The starting design is a nanobody (VHH) modelled against a VOC domain-containing protein from Actinomycetota. Nothing here is measured in the lab: structures and binding effects alike are computed predictions.

Target: MRSARGEIMIGDHTPVTTLGVSDLQRARDFYEGTLGFAPGTEMMDQGITYQSGSGAFFVYTSEFAGTNKATAMMFEVPGDAFDAEIATLRAKGVTFDTFEAEGTEWNDGVASMGEGEAVFRSVWFADPDGNILNLGSGMN

Starting nanobody: EVQLQASGGGLVQAGGSLRLSCAASRSISPFNVMGWYRQAPGKQRELVASIGPFDATYYPDSVKGRFAISRDNAENTVYLQMNSLKPEDTAVYYCNTMRLTGKQFWGQGTQVTVSS

Computed backbone of the complex, before any changes:
């Protein structure tokens, strides 16, 4: 796949998000057990690759696990699926984080942003190593 | 399309050495996980060495200190240096490369036979 100008550009390539963790089994317990991912692909003891939607992310052991402060990965769901996904995460014991943000309304850990038909909702939570994850919705 | 060609197997006496090579038909990203498996008759295939996208290497205890994986990106080749070979190392050895997406490509096996 090439850009509109016929050059091969970095944006023509599918990225794979990489997440550092301190313990692969603990990460497996979270992503497979808590979040419900299908069992990941063993990457020759270098890590685990999980399929998600049409993409993938790679989880690996790193001494820098736990040093990120920004959202590492976001899952976008249809607006009409958001409440069901939230209920599932809560039932599995996921705790949603909140923080001060202008223009954001919080209700029981759920952020709401925007007005009218352009309201978007999100939750933030972390894996056991503090990798920050987000599940966000668009309009129905 | 990537094709992998493994070579370097053969018969060697215990205590000897062999170097396996796995040549790729085209450039392989250095960010792939690359490695070697072996399978002896009646046993499950087992991983014996891998090298990851950040150059970390892995070896199970059964071969640690005796086997060394390396790669030559200019030659599109992965090597397995096997030293201090034991009869228990007798197996068919397979190379494999995996993209971080989990997509993998196997080479055909090469027989290693270690006589006592």

Numbering is sequential along each chain, not by an antibody scheme. The nanobody sits over the target's Met43 to Gln46 stretch. Target Met44, in a loop, is surrounded by the binder's Val33 (CDR1), Tyr37 and Leu47 (framework), Ser50 (CDR2), and Asn96 and Met98 (CDR3). CDR2 supplies hydrogen bonds, from Ser50 to Gln46 and the Met44 backbone, from the Ala56 backbone to Gln46, and from Tyr58 to Asp45. In CDR3, Leu100 rests on target Val16 and Phe58, while the backbones of Leu100 and Thr101 bond to target Thr49 and Gln51, respectively.

## Mutant 1: position 56

The substitution is Ala56 to His in CDR2, and the resulting binder is predicted to hold the target about as tightly as the starting design. Both residues bond to target Gln46 through the backbone, which needs no particular side chain, and the imidazole finds no new partner. The starting design remains the current lead.

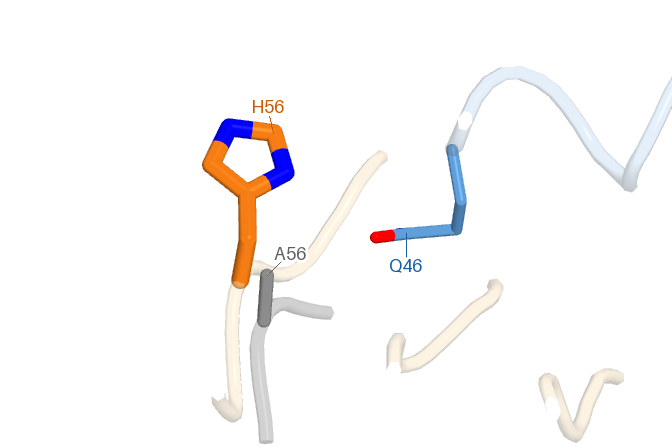
Ala56 to His beside target Gln46, with the old side chain in gray, the new one in orange and the target in blue. These views use one predicted model apiece and draw its polar contacts as dashes; a bond that most other predictions lack is treated as absent in the text.

## Mutant 2: positions 50, 57 and 101

With Ser50 to Pro and Thr57 to Asn in CDR2, plus Thr101 to His in CDR3, the predicted grip loosens. No reliable binding pose emerges, so the new contacts are unknown. Proline cannot reproduce the Ser50 hydroxyl's bonds to the target, which makes it a suspect, but the three substitutions are not separated. None is kept.

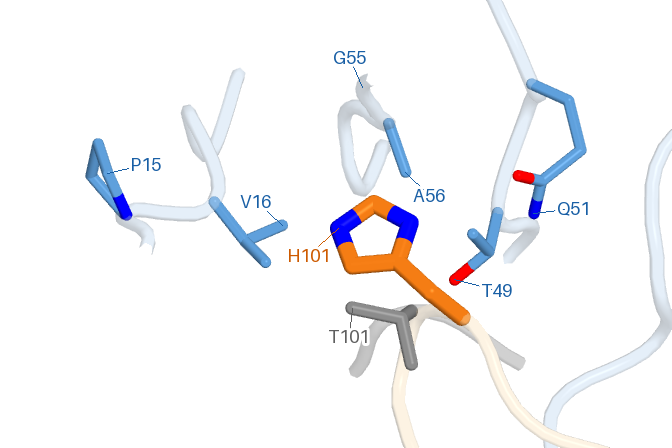
Thr101 to His, overlaid on the earlier design's pose, near target Val16, Thr49 and Gln51.

## Mutant 3: position 58

Introduced into the current lead, Tyr58 to Lys in CDR2 tightens predicted binding. Tyrosine lay against target Asp45 and hydrogen-bonded to it. Lysine still lies against Asp45 but bonds to target Thr61, and its positive charge plausibly suits the nearby carboxylate.

The binder's neighboring residues adjust too. Ser50 trades its bond to the Met44 backbone for one to Asp45, the Gly52 backbone bonds to Gln46, and Pro53 meets target Phe58. This mutant becomes the current lead.

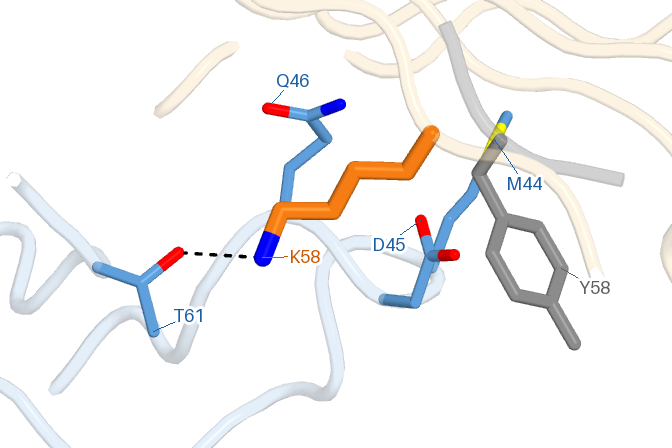
Tyr58 to Lys with target Met44, Asp45, Gln46 and Thr61.

## Mutant 4: position 50

Compared with the current lead, the binder carrying Ser50 to Tyr shows a large loss of predicted affinity. Serine nestles against target Met44 while bonding to Asp45 and Gln46. The mutant has no trustworthy pose, and a likely reason is that tyrosine's ring carries the hydroxyl too far out and crowds this spot. Ser50 stays.

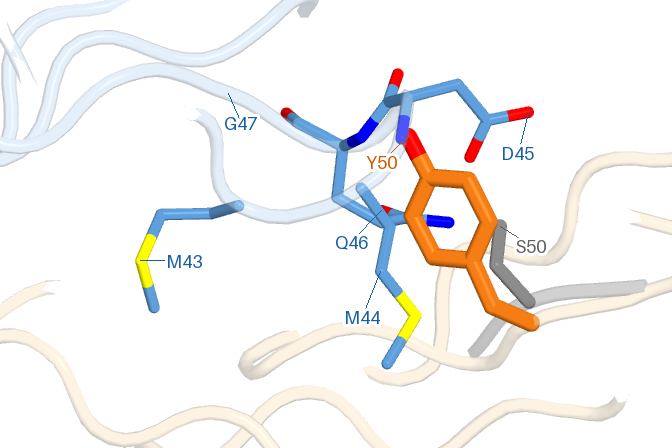
Ser50 to Tyr, overlaid on the earlier design's pose, with target Met43 through Gly47.

## Mutant 5: positions 30, 34 and 100

Next come Pro30 to Gly and Met34 to Ser in CDR1 with Leu100 to Ile in CDR3, and the result is a tighter predicted binder. Position 30 has no steady target contact either way, and position 34 only grazes Met44. Ile100 keeps the backbone bond to target Thr49 and the contact with Phe58, and reaches Val16, which leucine no longer does in the current lead.

Binder Phe31 also settles onto target Thr18, Phe58 and Tyr60, although the Gly52 bond and Pro53's contact with Phe58 go. Replacing proline with glycine may free CDR1 to place that ring, but no single substitution can be credited. All three are carried forward.

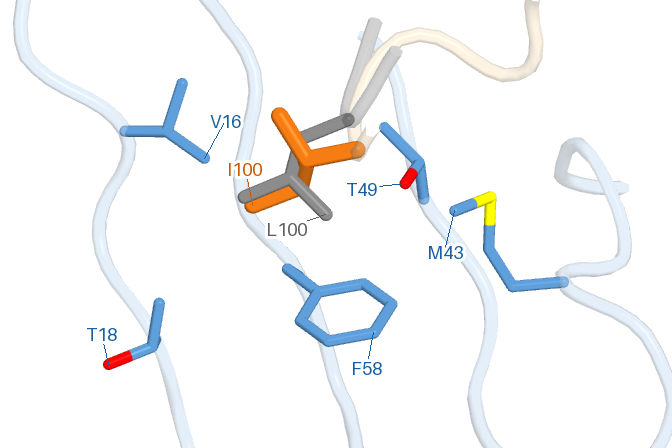
Leu100 to Ile with target Val16, Thr18, Met43, Thr49 and Phe58.

## Mutant 6: position 52

With Gly52 to Thr in CDR2, the modelled grip loosens. Threonine presses against target Gln46, which glycine only brushes, but binder Phe31 and Pro53 come off target Tyr60, and Lys58 no longer rests against Thr61. The added branched side chain seems to shift the binder, costing more than it gains. Gly52 stays.

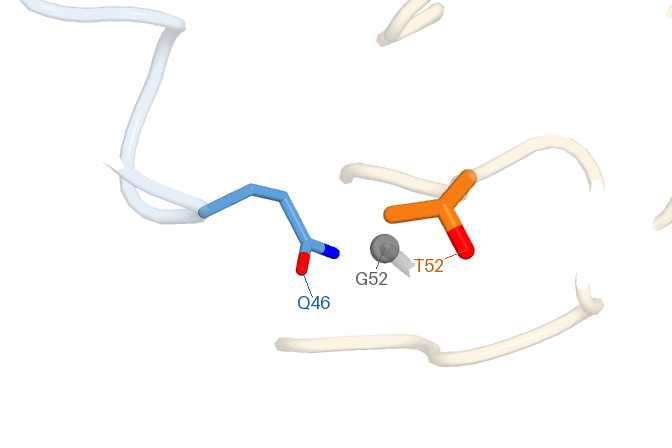
Gly52 to Thr next to target Gln46.

## Mutant 7: positions 54 and 56

Built into the current lead, Phe54 to Tyr and Ala56 to His, both in CDR2, tighten predicted binding. Tyr54 keeps the aromatic contact with target Tyr60 and extends to Phe64 in a nearby loop. His56 retains the backbone bond to Gln46 and now leans on target Thr61.

His56 alone was neutral in mutant 1, which might point to Tyr54. However, it lacked the Thr61 contact in that background, so either or both may matter. This mutant becomes the current lead.

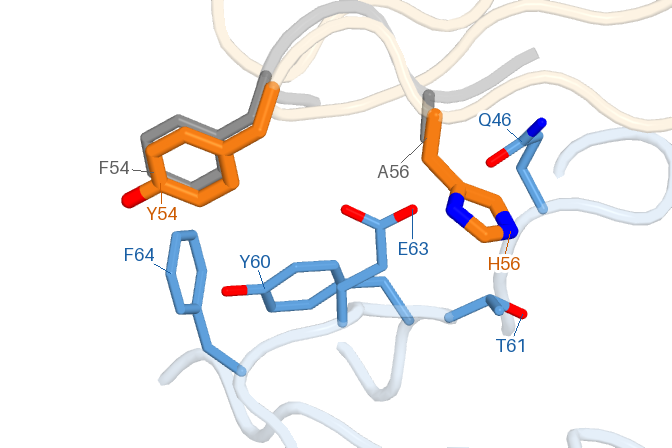
Phe54 to Tyr and Ala56 to His with target Gln46, Tyr60, Thr61, Glu63 and Phe64.

## Mutant 8: positions 34, 53 and 99

The binder carrying Ser34 to Asp (CDR1), Pro53 to Tyr (CDR2) and Arg99 to Gln (CDR3) shows a steep drop in predicted affinity. Positions 34 and 99 remain marginal to the interface. Tyr53 touches target Tyr60 as proline did, but binder Phe31 loses Tyr60, and Tyr54 loses both Tyr60 and Phe64. The larger ring may displace its neighbors, though the other substitutions could also disturb the loops. The current lead stands.

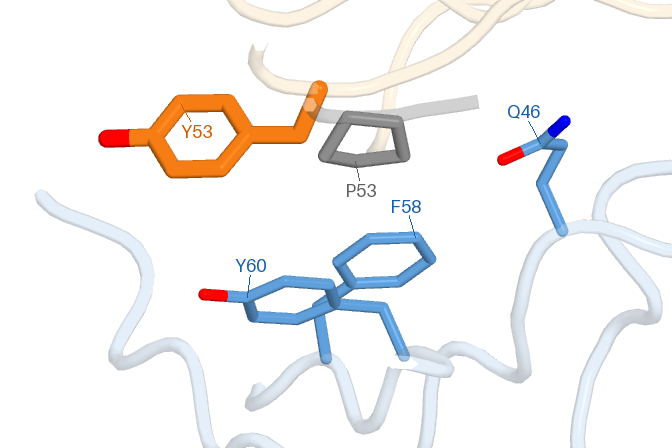
Pro53 to Tyr with target Gln46, Phe58 and Tyr60.

## Mutant 9: positions 54, 56 and 100

Here Tyr54 to Phe, His56 to Ala and Ile100 to Leu restore starting residues, and the resulting binder is predicted to be looser than the current lead. The backbone bonds survive, but position 54 loses target Phe64, position 56 loses Thr61, and position 100 loses Val16. This supports the value of those contacts as a group, without ranking them. The reversions are dropped.

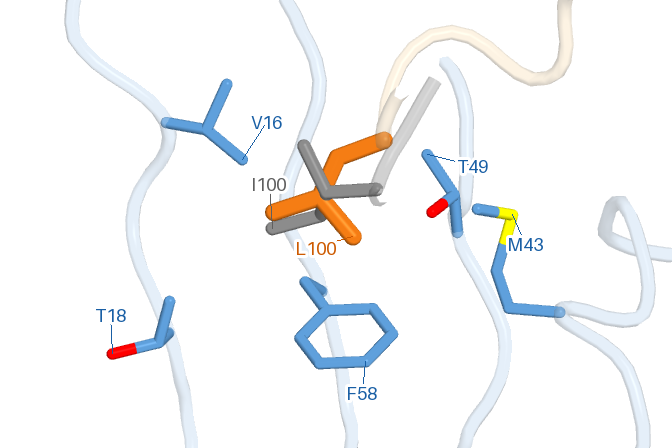
Ile100 to Leu with target Val16, Thr18, Met43, Thr49 and Phe58.

## Mutant 10: position 50

With Ser50 to Gly, the computed grip loosens sharply, and no dependable pose is found. Glycine cannot crowd anything, but it lacks the hydroxyl that bonds to target Asp45 and Gln46. Taken with the tyrosine and proline mutants, this suggests the site needs a hydrogen-bonding group on a short side chain. Ser50 stays.

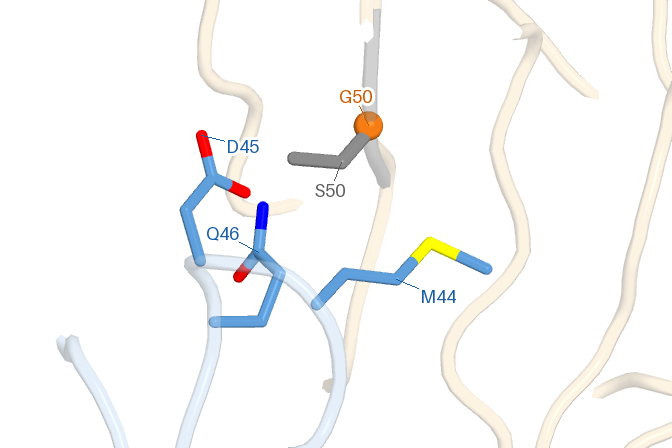
Ser50 to Gly, overlaid on the earlier design's pose, with target Met44, Asp45 and Gln46.

## Mutant 11: positions 31 and 100

Placed in the current lead, Phe31 to Ile in CDR1 and Ile100 to Val in CDR3 loosen predicted binding. Phenylalanine spans target Thr18, Phe58 and Tyr60, whereas isoleucine only skims the first two. Val100 keeps Phe58 and the Thr49 bond but swaps Val16 for Met43, and binder Tyr54 slips off Phe64. The smaller side chains probably cover this surface less well, and neither is kept.

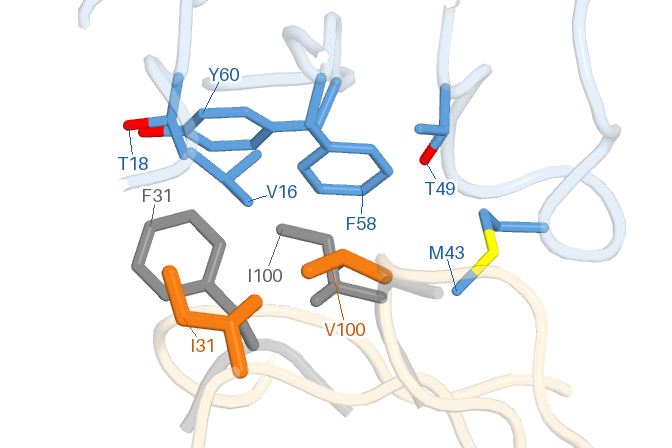
Phe31 to Ile and Ile100 to Val with target Val16, Thr18, Met43, Thr49, Phe58 and Tyr60.

## Mutant 12: positions 53 and 100

Against the current lead, the binder with Pro53 to Ile and Ile100 to Pro shows a large loss of predicted affinity. Pro100 keeps the backbone bond to target Thr49 but gives up Val16 and Phe58. Ile53 still meets target Tyr60, while binder Tyr54 loses it, echoing mutant 8. Lost hydrophobic contact in either loop could be responsible. The current lead is unchanged.

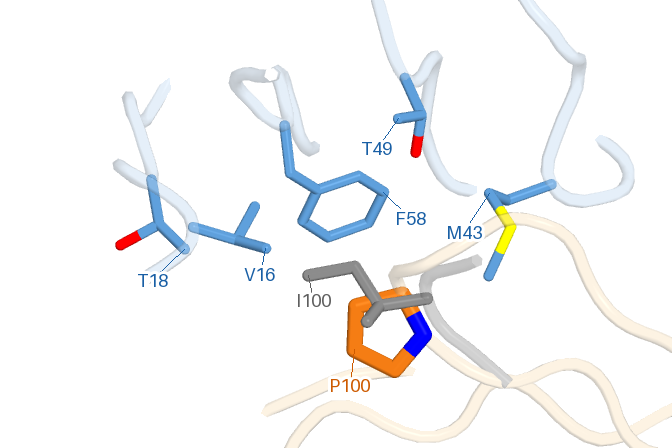
Ile100 to Pro with target Val16, Thr18, Met43, Thr49 and Phe58.

## Mutant 13: positions 34, 99 and 102

This mutant combines Ser34 to Met in CDR1 with Arg99 to Phe and Gly102 to Pro in CDR3, and it is predicted to bind far more loosely. No credible pose emerges. The replaced residues hardly touch the target, so their contacts do not explain the result. Met34 was compatible with earlier poses, making a distorted CDR3 a reasonable guess. None is kept.

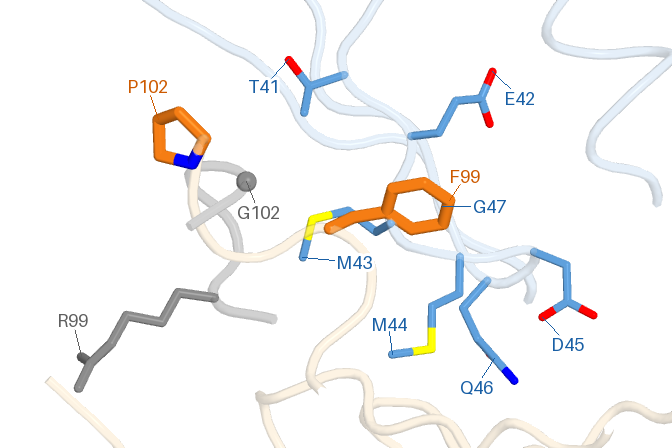
Arg99 to Phe and Gly102 to Pro, overlaid on the earlier design's pose, with target Thr41 through Gly47.

## Mutant 14: position 50

With Ser50 to Tyr, now in the current lead's updated background, the predicted grip loosens greatly. As in mutant 4, there is no reliable pose. The substitutions adopted since then apparently do not make room for a ring where serine bonds to target Asp45 and Gln46. Ser50 stays.

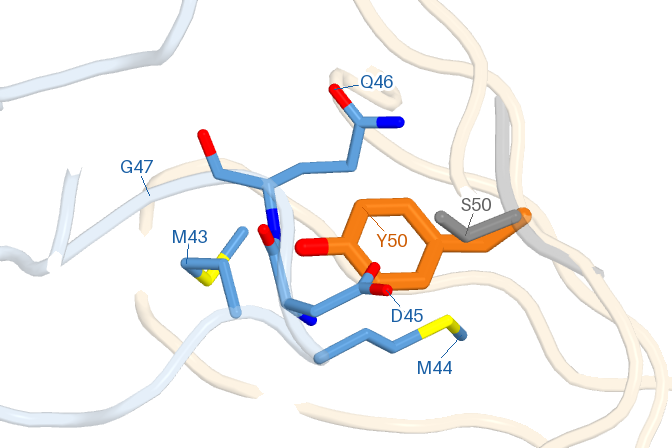
Ser50 to Tyr, superimposed on the earlier design's pose, beside target Met43 through Gly47.

## Mutant 15: positions 35, 54 and 56

Together, Gly35 to Thr in CDR1 and Tyr54 to Phe and His56 to Leu in CDR2 greatly weaken predicted binding, leaving no convincing pose. The substitutions alter the side chains that reach target Phe64 and Thr61, and add bulk where Gly35 grazes Met44. Phe54 allowed a pose before, so suspicion falls more on Thr35 or Leu56, though neither is tested alone. The current lead stands.

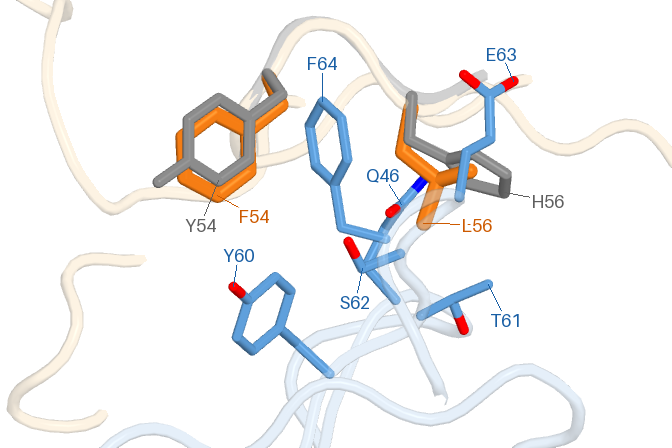
Tyr54 to Phe and His56 to Leu, overlaid on the earlier design's pose, with target Gln46 and Tyr60 through Phe64.

## The resulting nanobody

The best design overall is mutant 7, carrying Pro30 to Gly, Met34 to Ser, Phe54 to Tyr, Ala56 to His, Tyr58 to Lys and Leu100 to Ile. It is predicted to bind far better than the starting design, with moderate confidence in the modelled interface.

Final nanobody: EVQLQASGGGLVQAGGSLRLSCAASRSISGFNVSGWYRQAPGKQRELVASIGPYDHTKYPDSVKGRFAISRDNAENTVYLQMNSLKPEDTAVYYCNTMRITGKQFWGQGTQVTVSS

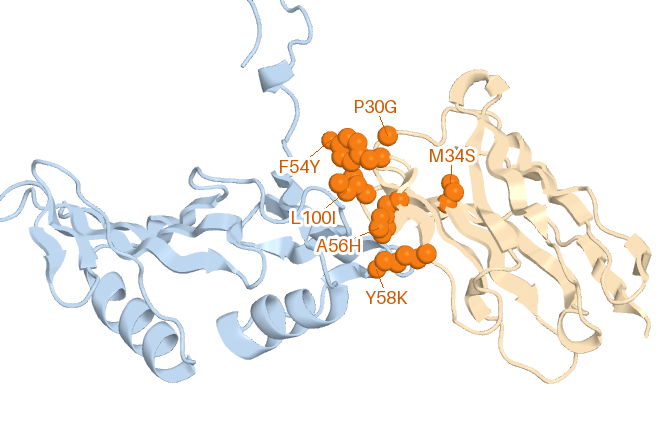
The whole final complex, with the target in pale blue, the binder in pale orange and side chains that differ from the start as orange spheres.

## What this target wants

The predictions favor a largely hydrophobic cradle for target Met44, formed by binder Val33, Tyr37, Leu47, Asn96 and Met98, although these positions are never varied. Beside it, target Asp45 and Gln46 want the small hydroxyl side chain of Ser50. Lysine suits binder position 58 better than tyrosine, and in the final model it bonds to target Thr61 and the Asp45 backbone.

On the target's aromatic surface, the predictions favor Phe31 across Thr18, Phe58 and Tyr60, compact Pro53 on Tyr60, and Tyr54 reaching on to Phe64. His56 adds contact with target Thr61, and Ile100 bridges Val16 and Phe58. These preferences come from combined substitutions, so they are less certain individually.

The clearest things to avoid are enlarging or removing the Ser50 side chain and adding bulk at Gly52. Combinations that enlarge Pro53, shrink Phe31 or Ile100, or put proline into CDR3 also fare poorly in the predictions. A new contact seems worth having only if the neighboring residues keep theirs.